The target is invasion associated locus B (IalB) protein from Rhodobacterales: MNFRFSIRSALSAITLCMASFVNAQQSEQNAADSLSLGLNIEVPNIGQPYIAERIGDWSMRCIRSENGRVPCELFQLLVNNEGNPLSEIMVFPLPQGQAAIAGATIIVPLKTLLTARMTIGFDAEITKSYPYSFCTEIGCIARIGLTEDDIALMKAGDQSVITIRHMDAPNKALNLNLSLSGFTAGFNKILNQ

The starting design is an 83-residue minibinder: MSEKEIKELASLMQDFLDLYKKDKNLSDYSVFRAFFFLMEYYAYHRGFLVSDDAFLEFFKEFADIKNKTEEDFYEFFKKNFLR

Co-folded model of the target and the binder:
Amino acid sequence: MNFRFSIRSALSAITLCMASFVNAQQSEQNAADSLSLGLNIEVPNIGQPYIAERIGDWSMRCIRSENGRVPCELFQLLVNNEGNPLSEIMVFPLPQGQAAIAGATIIVPLKTLLTARMTIGFDAEITKSYPYSFCTEIGCIARIGLTEDDIALMKAGDQSVITIRHMDAPNKALNLNLSLSGFTAGFNKILNQ
Amino acid sequence: MSEKEIKELASLMQDFLDLYKKDKNLSDYSVFRAFFFLMEYYAYHRGFLVSDDAFLEFFKEFADIKNKTEEDFYEFFKKNFLR
């Protein structure tokens, strides 16, 4: 791959304040082969996603920017019944004046059966069905609106269930557990940021 | 979005792309995920809802994202997000 434009330099000058770094980020020279052992909090590079805070089972995931402004989303990695991570969800506030007060983007694996749609069980009685928007190299994507009532259910509950189907096994529901532990505190934080 | 906000978003996209080019450990998944986050969050925070068509156009134009520049991001955002 060719790099067609100059590398922005601000990234490297600060990242290599060496000795005082301690063993912080085993650094960007380390290959993906290095294991993370719960490393120290490090200053993320400009443009780098990072977890700013864990709130229950949710995380505030942010992007470092040059101005110190940090756009953040409420994030959770979704696992199947066997505990394998298959998907992720991101929740963010929406502008006023819309029926939905928050949006969610849910990314599921390629080969998800799109015609089955995605369903979300908000509690024991309320289940909604959503279409997928499109698929990319990173997965198939549902972009959904969450109404005030949906958010209220998520604040009150312990768990929601997201159900998808794989094209190779269309009759087998694949349930992804969405923990709501920490959702209220996390949502209020992204709403006020 | 205003033109100032579009320039800010294009700059943020470029900063992340530069990081991706330097850090061999960032996967294509992480790169597209970051762009989703930046586009959707930034636009929504400014009172603009990114449509599915705008995302489709983004992925068509930026299929080979490593060869794109800040000006490419700016022109795309201007076309699709300028009020």

The site consists mostly of target strands and their adjoining loops. It mixes nonpolar residues, including Ile63, Phe92 and Phe134, with charged ones, including Arg61, Glu73, Glu88 and Arg143. The binder's helix 2 supplies most of the contacts, supported by helices 1 and 3. All structures and binding outcomes here are computer predictions, not measurements. Each design makes one replacement in the current lead, initially the starting design, and is compared with that lead.

## Design 1: Phe16Val

Phe16Val, in helix 1, is predicted to stabilize the complex greatly and becomes the current lead. Phenylalanine lies against target Gly47, Gln48 and Pro49, whereas valine keeps only Gly47. The binder also shifts, and its Tyr44 gains hydrogen bonds to the target backbone at Pro93 and Leu94. The smaller side chain may let the whole binder settle more favorably.

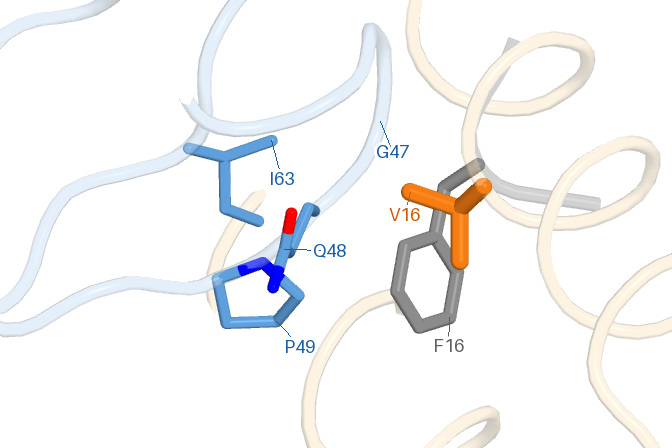
Phe16Val, with the old side chain in gray, the new one in orange, and target Gly47, Gln48, Pro49 and Ile63 in blue. Each close-up shows one of several predicted models, with close polar atoms joined by dashes; only those that persist from model to model count as bonds in the text.

## Design 2: Phe36Asn

Phe36Asn, in helix 2, comes out behind in the prediction and is dropped. The ring rests on target Thr105, Ile138 and Ile141, but asparagine only grazes Met90 and Thr105. The binder moves, and its Tyr41 loses a hydrogen bond to the backbone of target Cys72. A polar amide probably suits this largely nonpolar patch poorly.

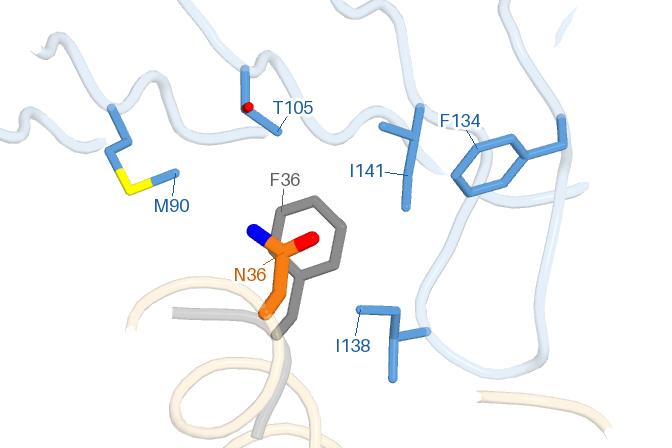
Phe36Asn beside target Met90, Thr105, Phe134, Ile138 and Ile141.

## Design 3: Ala34Asn

With Ala34Asn, in helix 2, predicted binding is improved, and the replacement is carried forward. Alanine scarcely reaches target Pro49 and Ile63. Asparagine fits against both and hydrogen bonds to target Arg61. Here the amide has a polar partner, which, along with the closer fit, plausibly explains the gain.

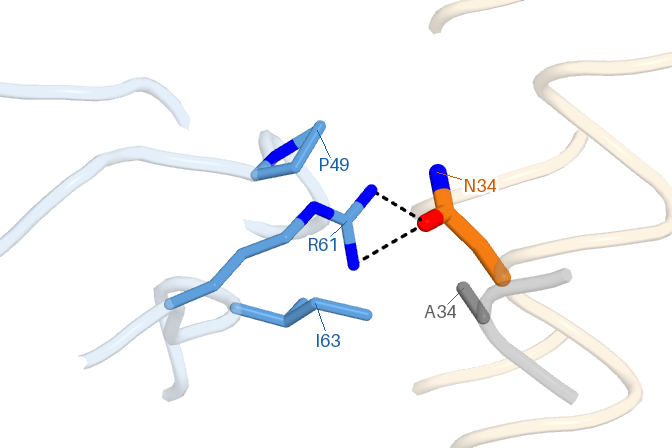
Ala34Asn with target Pro49, Arg61 and Ile63.

## Design 4: Tyr41Phe

Tyr41Phe, in helix 2, is predicted to destabilize the complex, so tyrosine stays. Without its hydroxyl, the ring still meets target Phe92 but trades Arg69 and Pro71 for Cys72 and Glu73. The hydroxyl may help position the ring, although the contacts do not establish the cause.

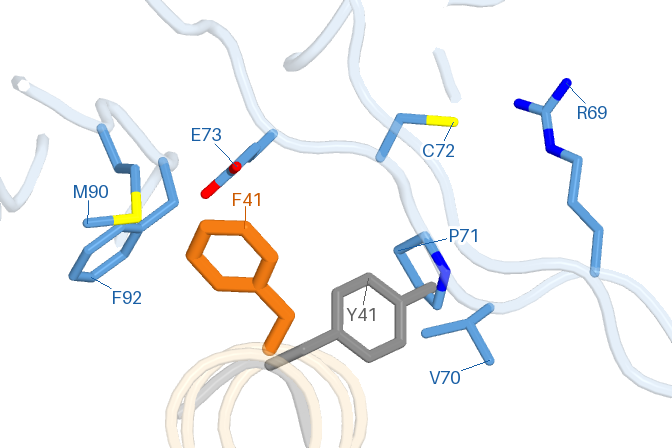
Tyr41Phe among target Arg69, Pro71, Cys72, Glu73 and Phe92.

## Design 5: Glu70Lys

Glu70Lys, in helix 4, leaves predicted binding essentially unchanged and is not kept. Neither side chain makes lasting contact with the target, which is probably why reversing the charge matters little.

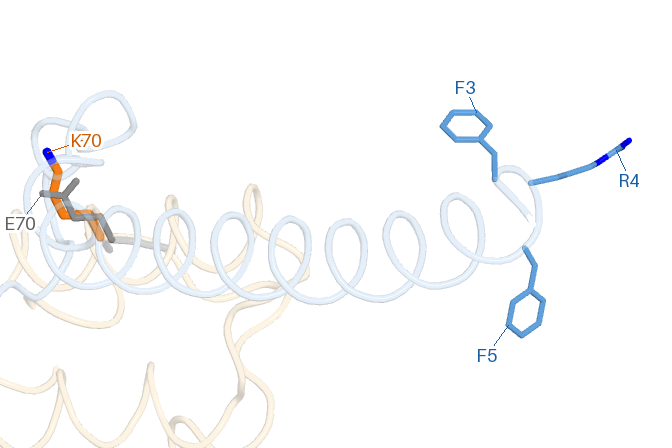
Glu70Lys, shown with target Phe3, Arg4 and Phe5.

## Design 6: Phe36Ile

Phe36Ile, in helix 2, comes out ahead in the prediction and joins Val16 and Asn34 in the current lead. Phenylalanine covers target Met90, Thr105, Phe134, Ile138 and Ile141, while isoleucine only brushes Thr105, Ile138 and Ile141. Nearby, binder Tyr29 gains packing against target Glu88 and Ile107, and binder Phe32 against target Ile138, though some other contacts lapse. Taken with Phe36Asn, this suggests that less bulk helps the neighbors settle, provided the side chain stays nonpolar.

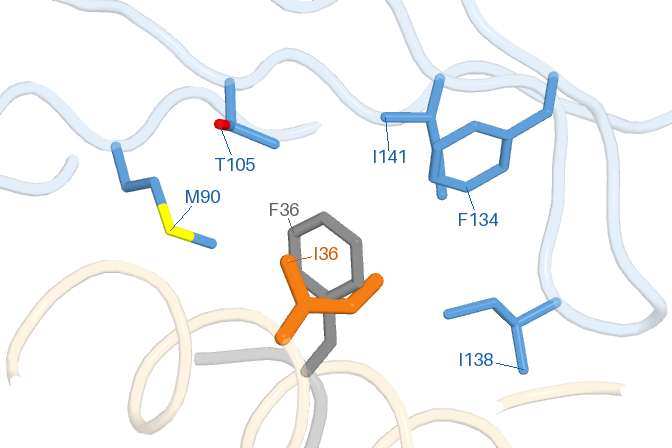
Phe36Ile beside target Met90, Thr105, Phe134, Ile138 and Ile141.

## Design 7: Asp28Lys

Asp28Lys, in helix 2, comes out about level in the prediction, and the current lead stands. Aspartate lightly touches target Ile138, while lysine forms a salt bridge with target Glu137. The cost of taking both charges partly out of water may offset their attraction.

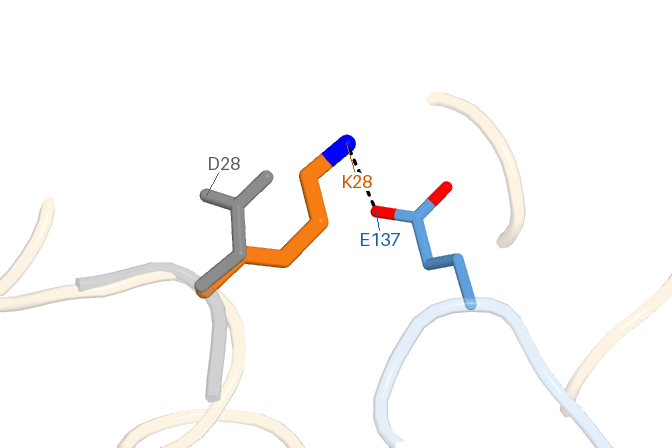
Asp28Lys with target Glu137.

## Design 8: Tyr44Phe

Predicted binding is about the same with Tyr44Phe, in helix 2, and tyrosine is retained. The ring loses contact with target Phe92 but stays against Pro93. In the current lead, this hydroxyl appears more dispensable than that of binder Tyr41.

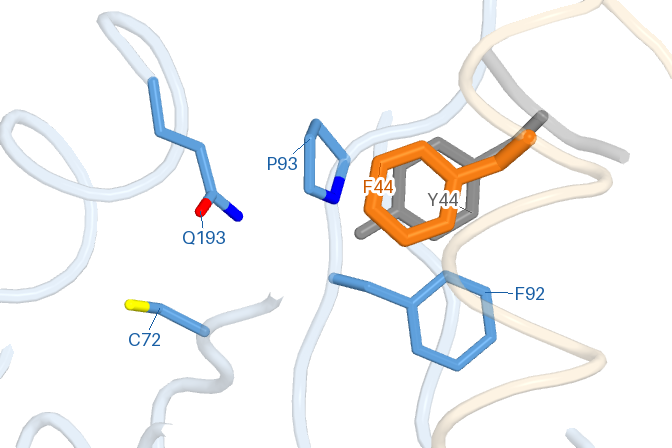
Tyr44Phe near target Cys72, Phe92, Pro93 and Gln193.

## Design 9: Asp15Lys

Asp15Lys, in helix 1, has little effect on predicted binding and is set aside. Both side chains lie against target Ile46, a nonpolar contact that presumably has no preference for either charge.

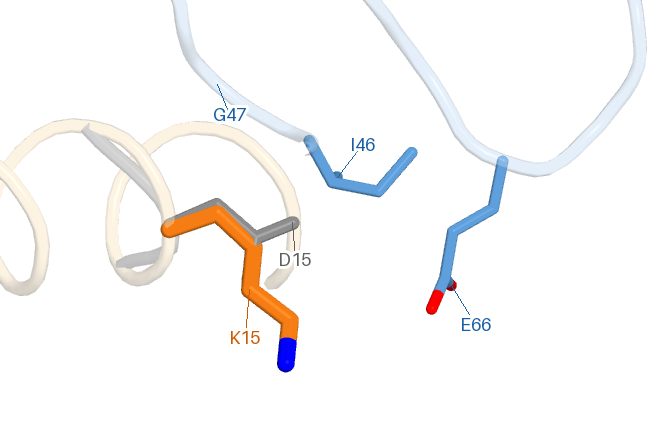
Asp15Lys with target Ile46, Gly47 and Glu66.

## Design 10: Asn34Ala

Asn34Ala, in helix 2, reduces predicted binding, so asparagine remains. Returning to alanine removes the hydrogen bond to target Arg61 and leaves only a glancing contact with Ile63. This mirrors design 3 and suggests that the amide still matters with Ile36 in the binder.

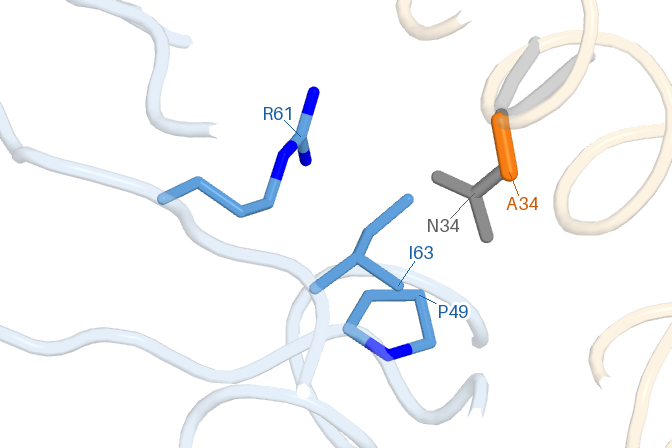
Asn34Ala with target Pro49, Arg61 and Ile63.

## Design 11: Glu8Gln

Glu8Gln, in helix 1, roughly ties with the current lead in the prediction and is not adopted. Glutamate only skims target Asn67, and glutamine has no consistent partner, so there seems to be little to lose.

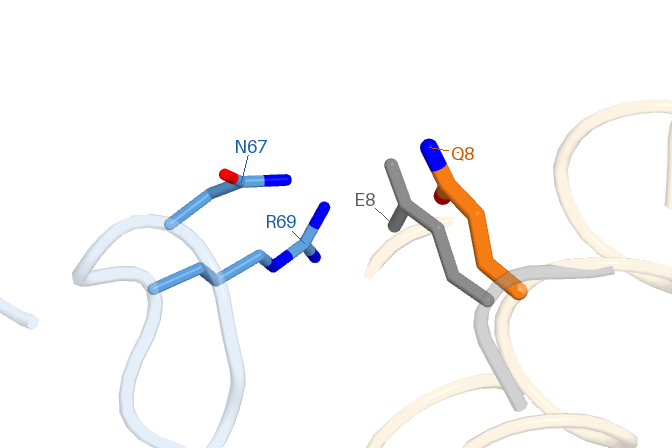
Glu8Gln, shown with target Asn67 and Arg69.

## Design 12: Leu19Tyr

With Leu19Tyr, in helix 1, predicted binding is practically unchanged, and leucine stays. Tyrosine preserves the contacts with target Asn45, Gly47 and Gln48, reaches Pro49 and hydrogen bonds to Gln48. The contacts do not explain why these additions bring no benefit.

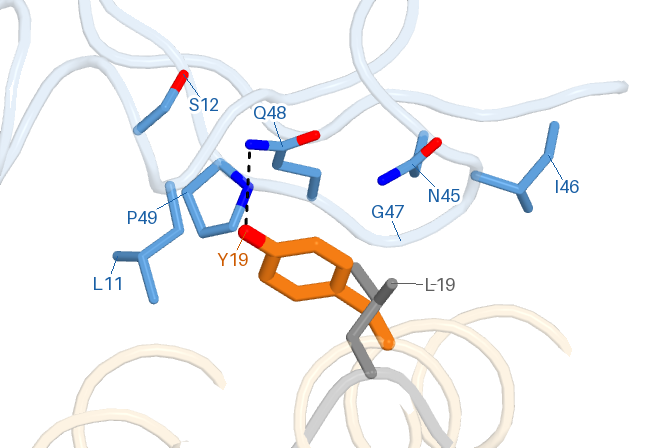
Leu19Tyr along the target stretch from Asn45 to Pro49.

## Design 13: Tyr29Met

Tyr29Met, in helix 2, falls behind in the prediction and is discarded. Tyrosine hydrogen bonds to target Glu88 and sits against Ile107 and Ile138. Methionine meets target Glu137 and Ile138 but gives up the hydrogen bond and the Ile107 contact. A ring tipped with a hydroxyl seems better matched to this mixed acidic and nonpolar surface.

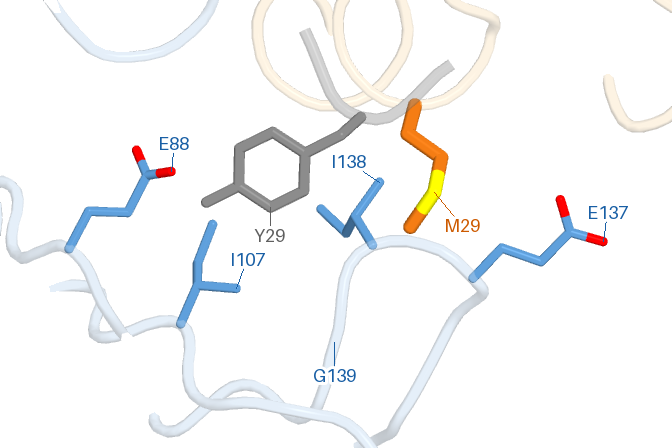
Tyr29Met among target Glu88, Ile107, Glu137 and Ile138.

## Design 14: Arg33Met

Arg33Met, in helix 2, is predicted to destabilize the complex severely, and arginine is kept. Despite lying near the like charge of target Arg61, arginine forms salt bridges with target Glu73 and Glu88. Methionine contacts target Glu88, Met90, Ile107 and Ile138 but cannot pair with either charge. Binder Asn34 also loses its hydrogen bond to target Arg61. Nonpolar packing apparently cannot make up for this polar network.

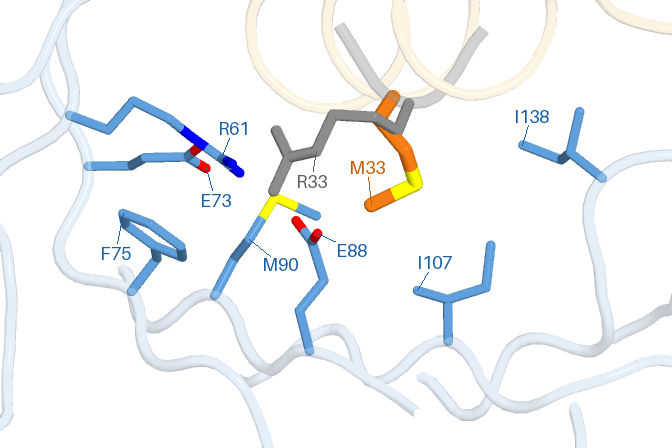
Arg33Met among target Arg61, Glu73, Glu88, Met90, Ile107 and Ile138.

## Design 15: Phe55Leu

Phe55Leu, in helix 3, leaves the predicted stability of the complex much the same and is not carried forward. Leucine meets target Phe134 and Arg143 just as phenylalanine does, suggesting that this contact does not require an aromatic ring.

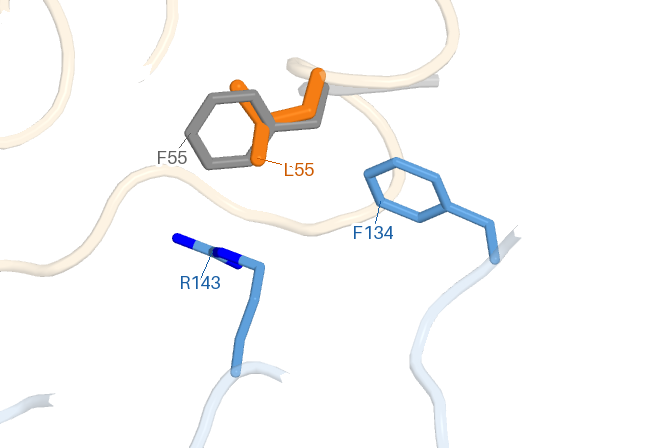
Phe55Leu beside target Phe134 and Arg143.

## Design 16: Tyr42Trp

Tyr42Trp, in helix 2, comes out about even in the prediction, so the current lead holds. Tyrosine leans on target Arg69 and tryptophan on target Pro71, perhaps an exchange of similarly useful contacts.

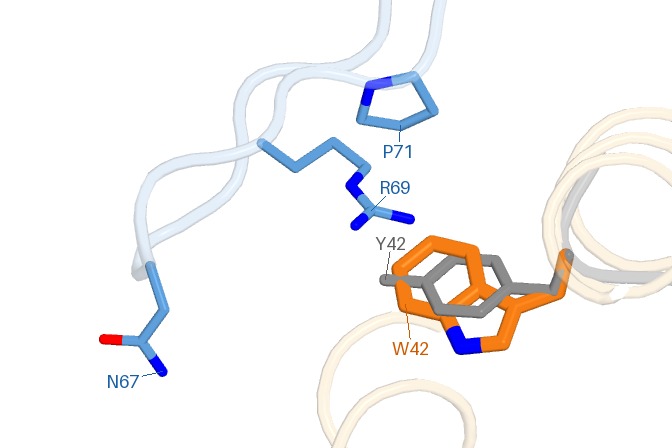
Tyr42Trp near target Asn67, Arg69 and Pro71.

## What the predictions favor

The best design carries Phe16Val, Ala34Asn and Phe36Ile, and comes out far ahead of the start, with a confidently predicted interface: MSEKEIKELASLMQDVLDLYKKDKNLSDYSVFRNFIFLMEYYAYHRGFLVSDDAFLEFFKEFADIKNKTEEDFYEFFKKNFLR

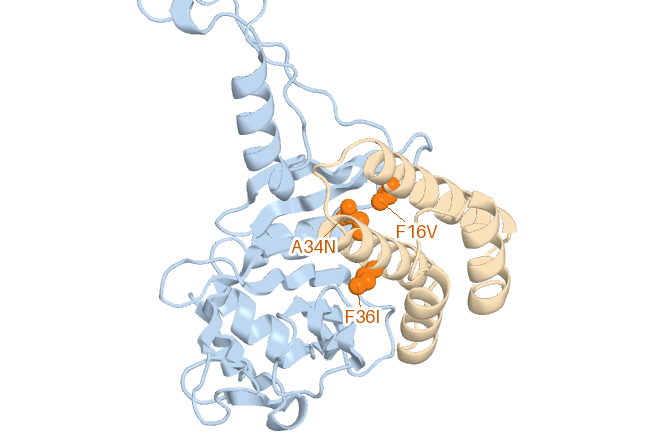
The whole final complex, with the target in pale blue, the binder in pale orange and the side chains that differ from the start as orange spheres.

The predictions favor a helix 2 that answers the target's charged residues with specific partners. Binder Arg33 pairs with target Glu73 and Glu88, binder Tyr29 hydrogen bonds to target Glu88, and binder Asn34 to target Arg61. Tyrosine is also preferred to phenylalanine at binder position 41. In the modelled complex, binder Phe37 and Leu38 cover target Ile63 and Pro71, and binder Glu40 and Asp52 form salt bridges with target Arg143, though no replacement tests these four positions.

At binder positions 16 and 36, the predictions favor compact nonpolar side chains, valine and isoleucine respectively, over phenylalanine. They are largely indifferent to the charge changes tried at positions 8, 15, 28 and 70, and to the replacements tried at 19, 42, 44 and 55. They argue against a polar amide at 36, alanine at 34, methionine at 29 and, above all, exchanging the charge of Arg33 for nonpolar packing.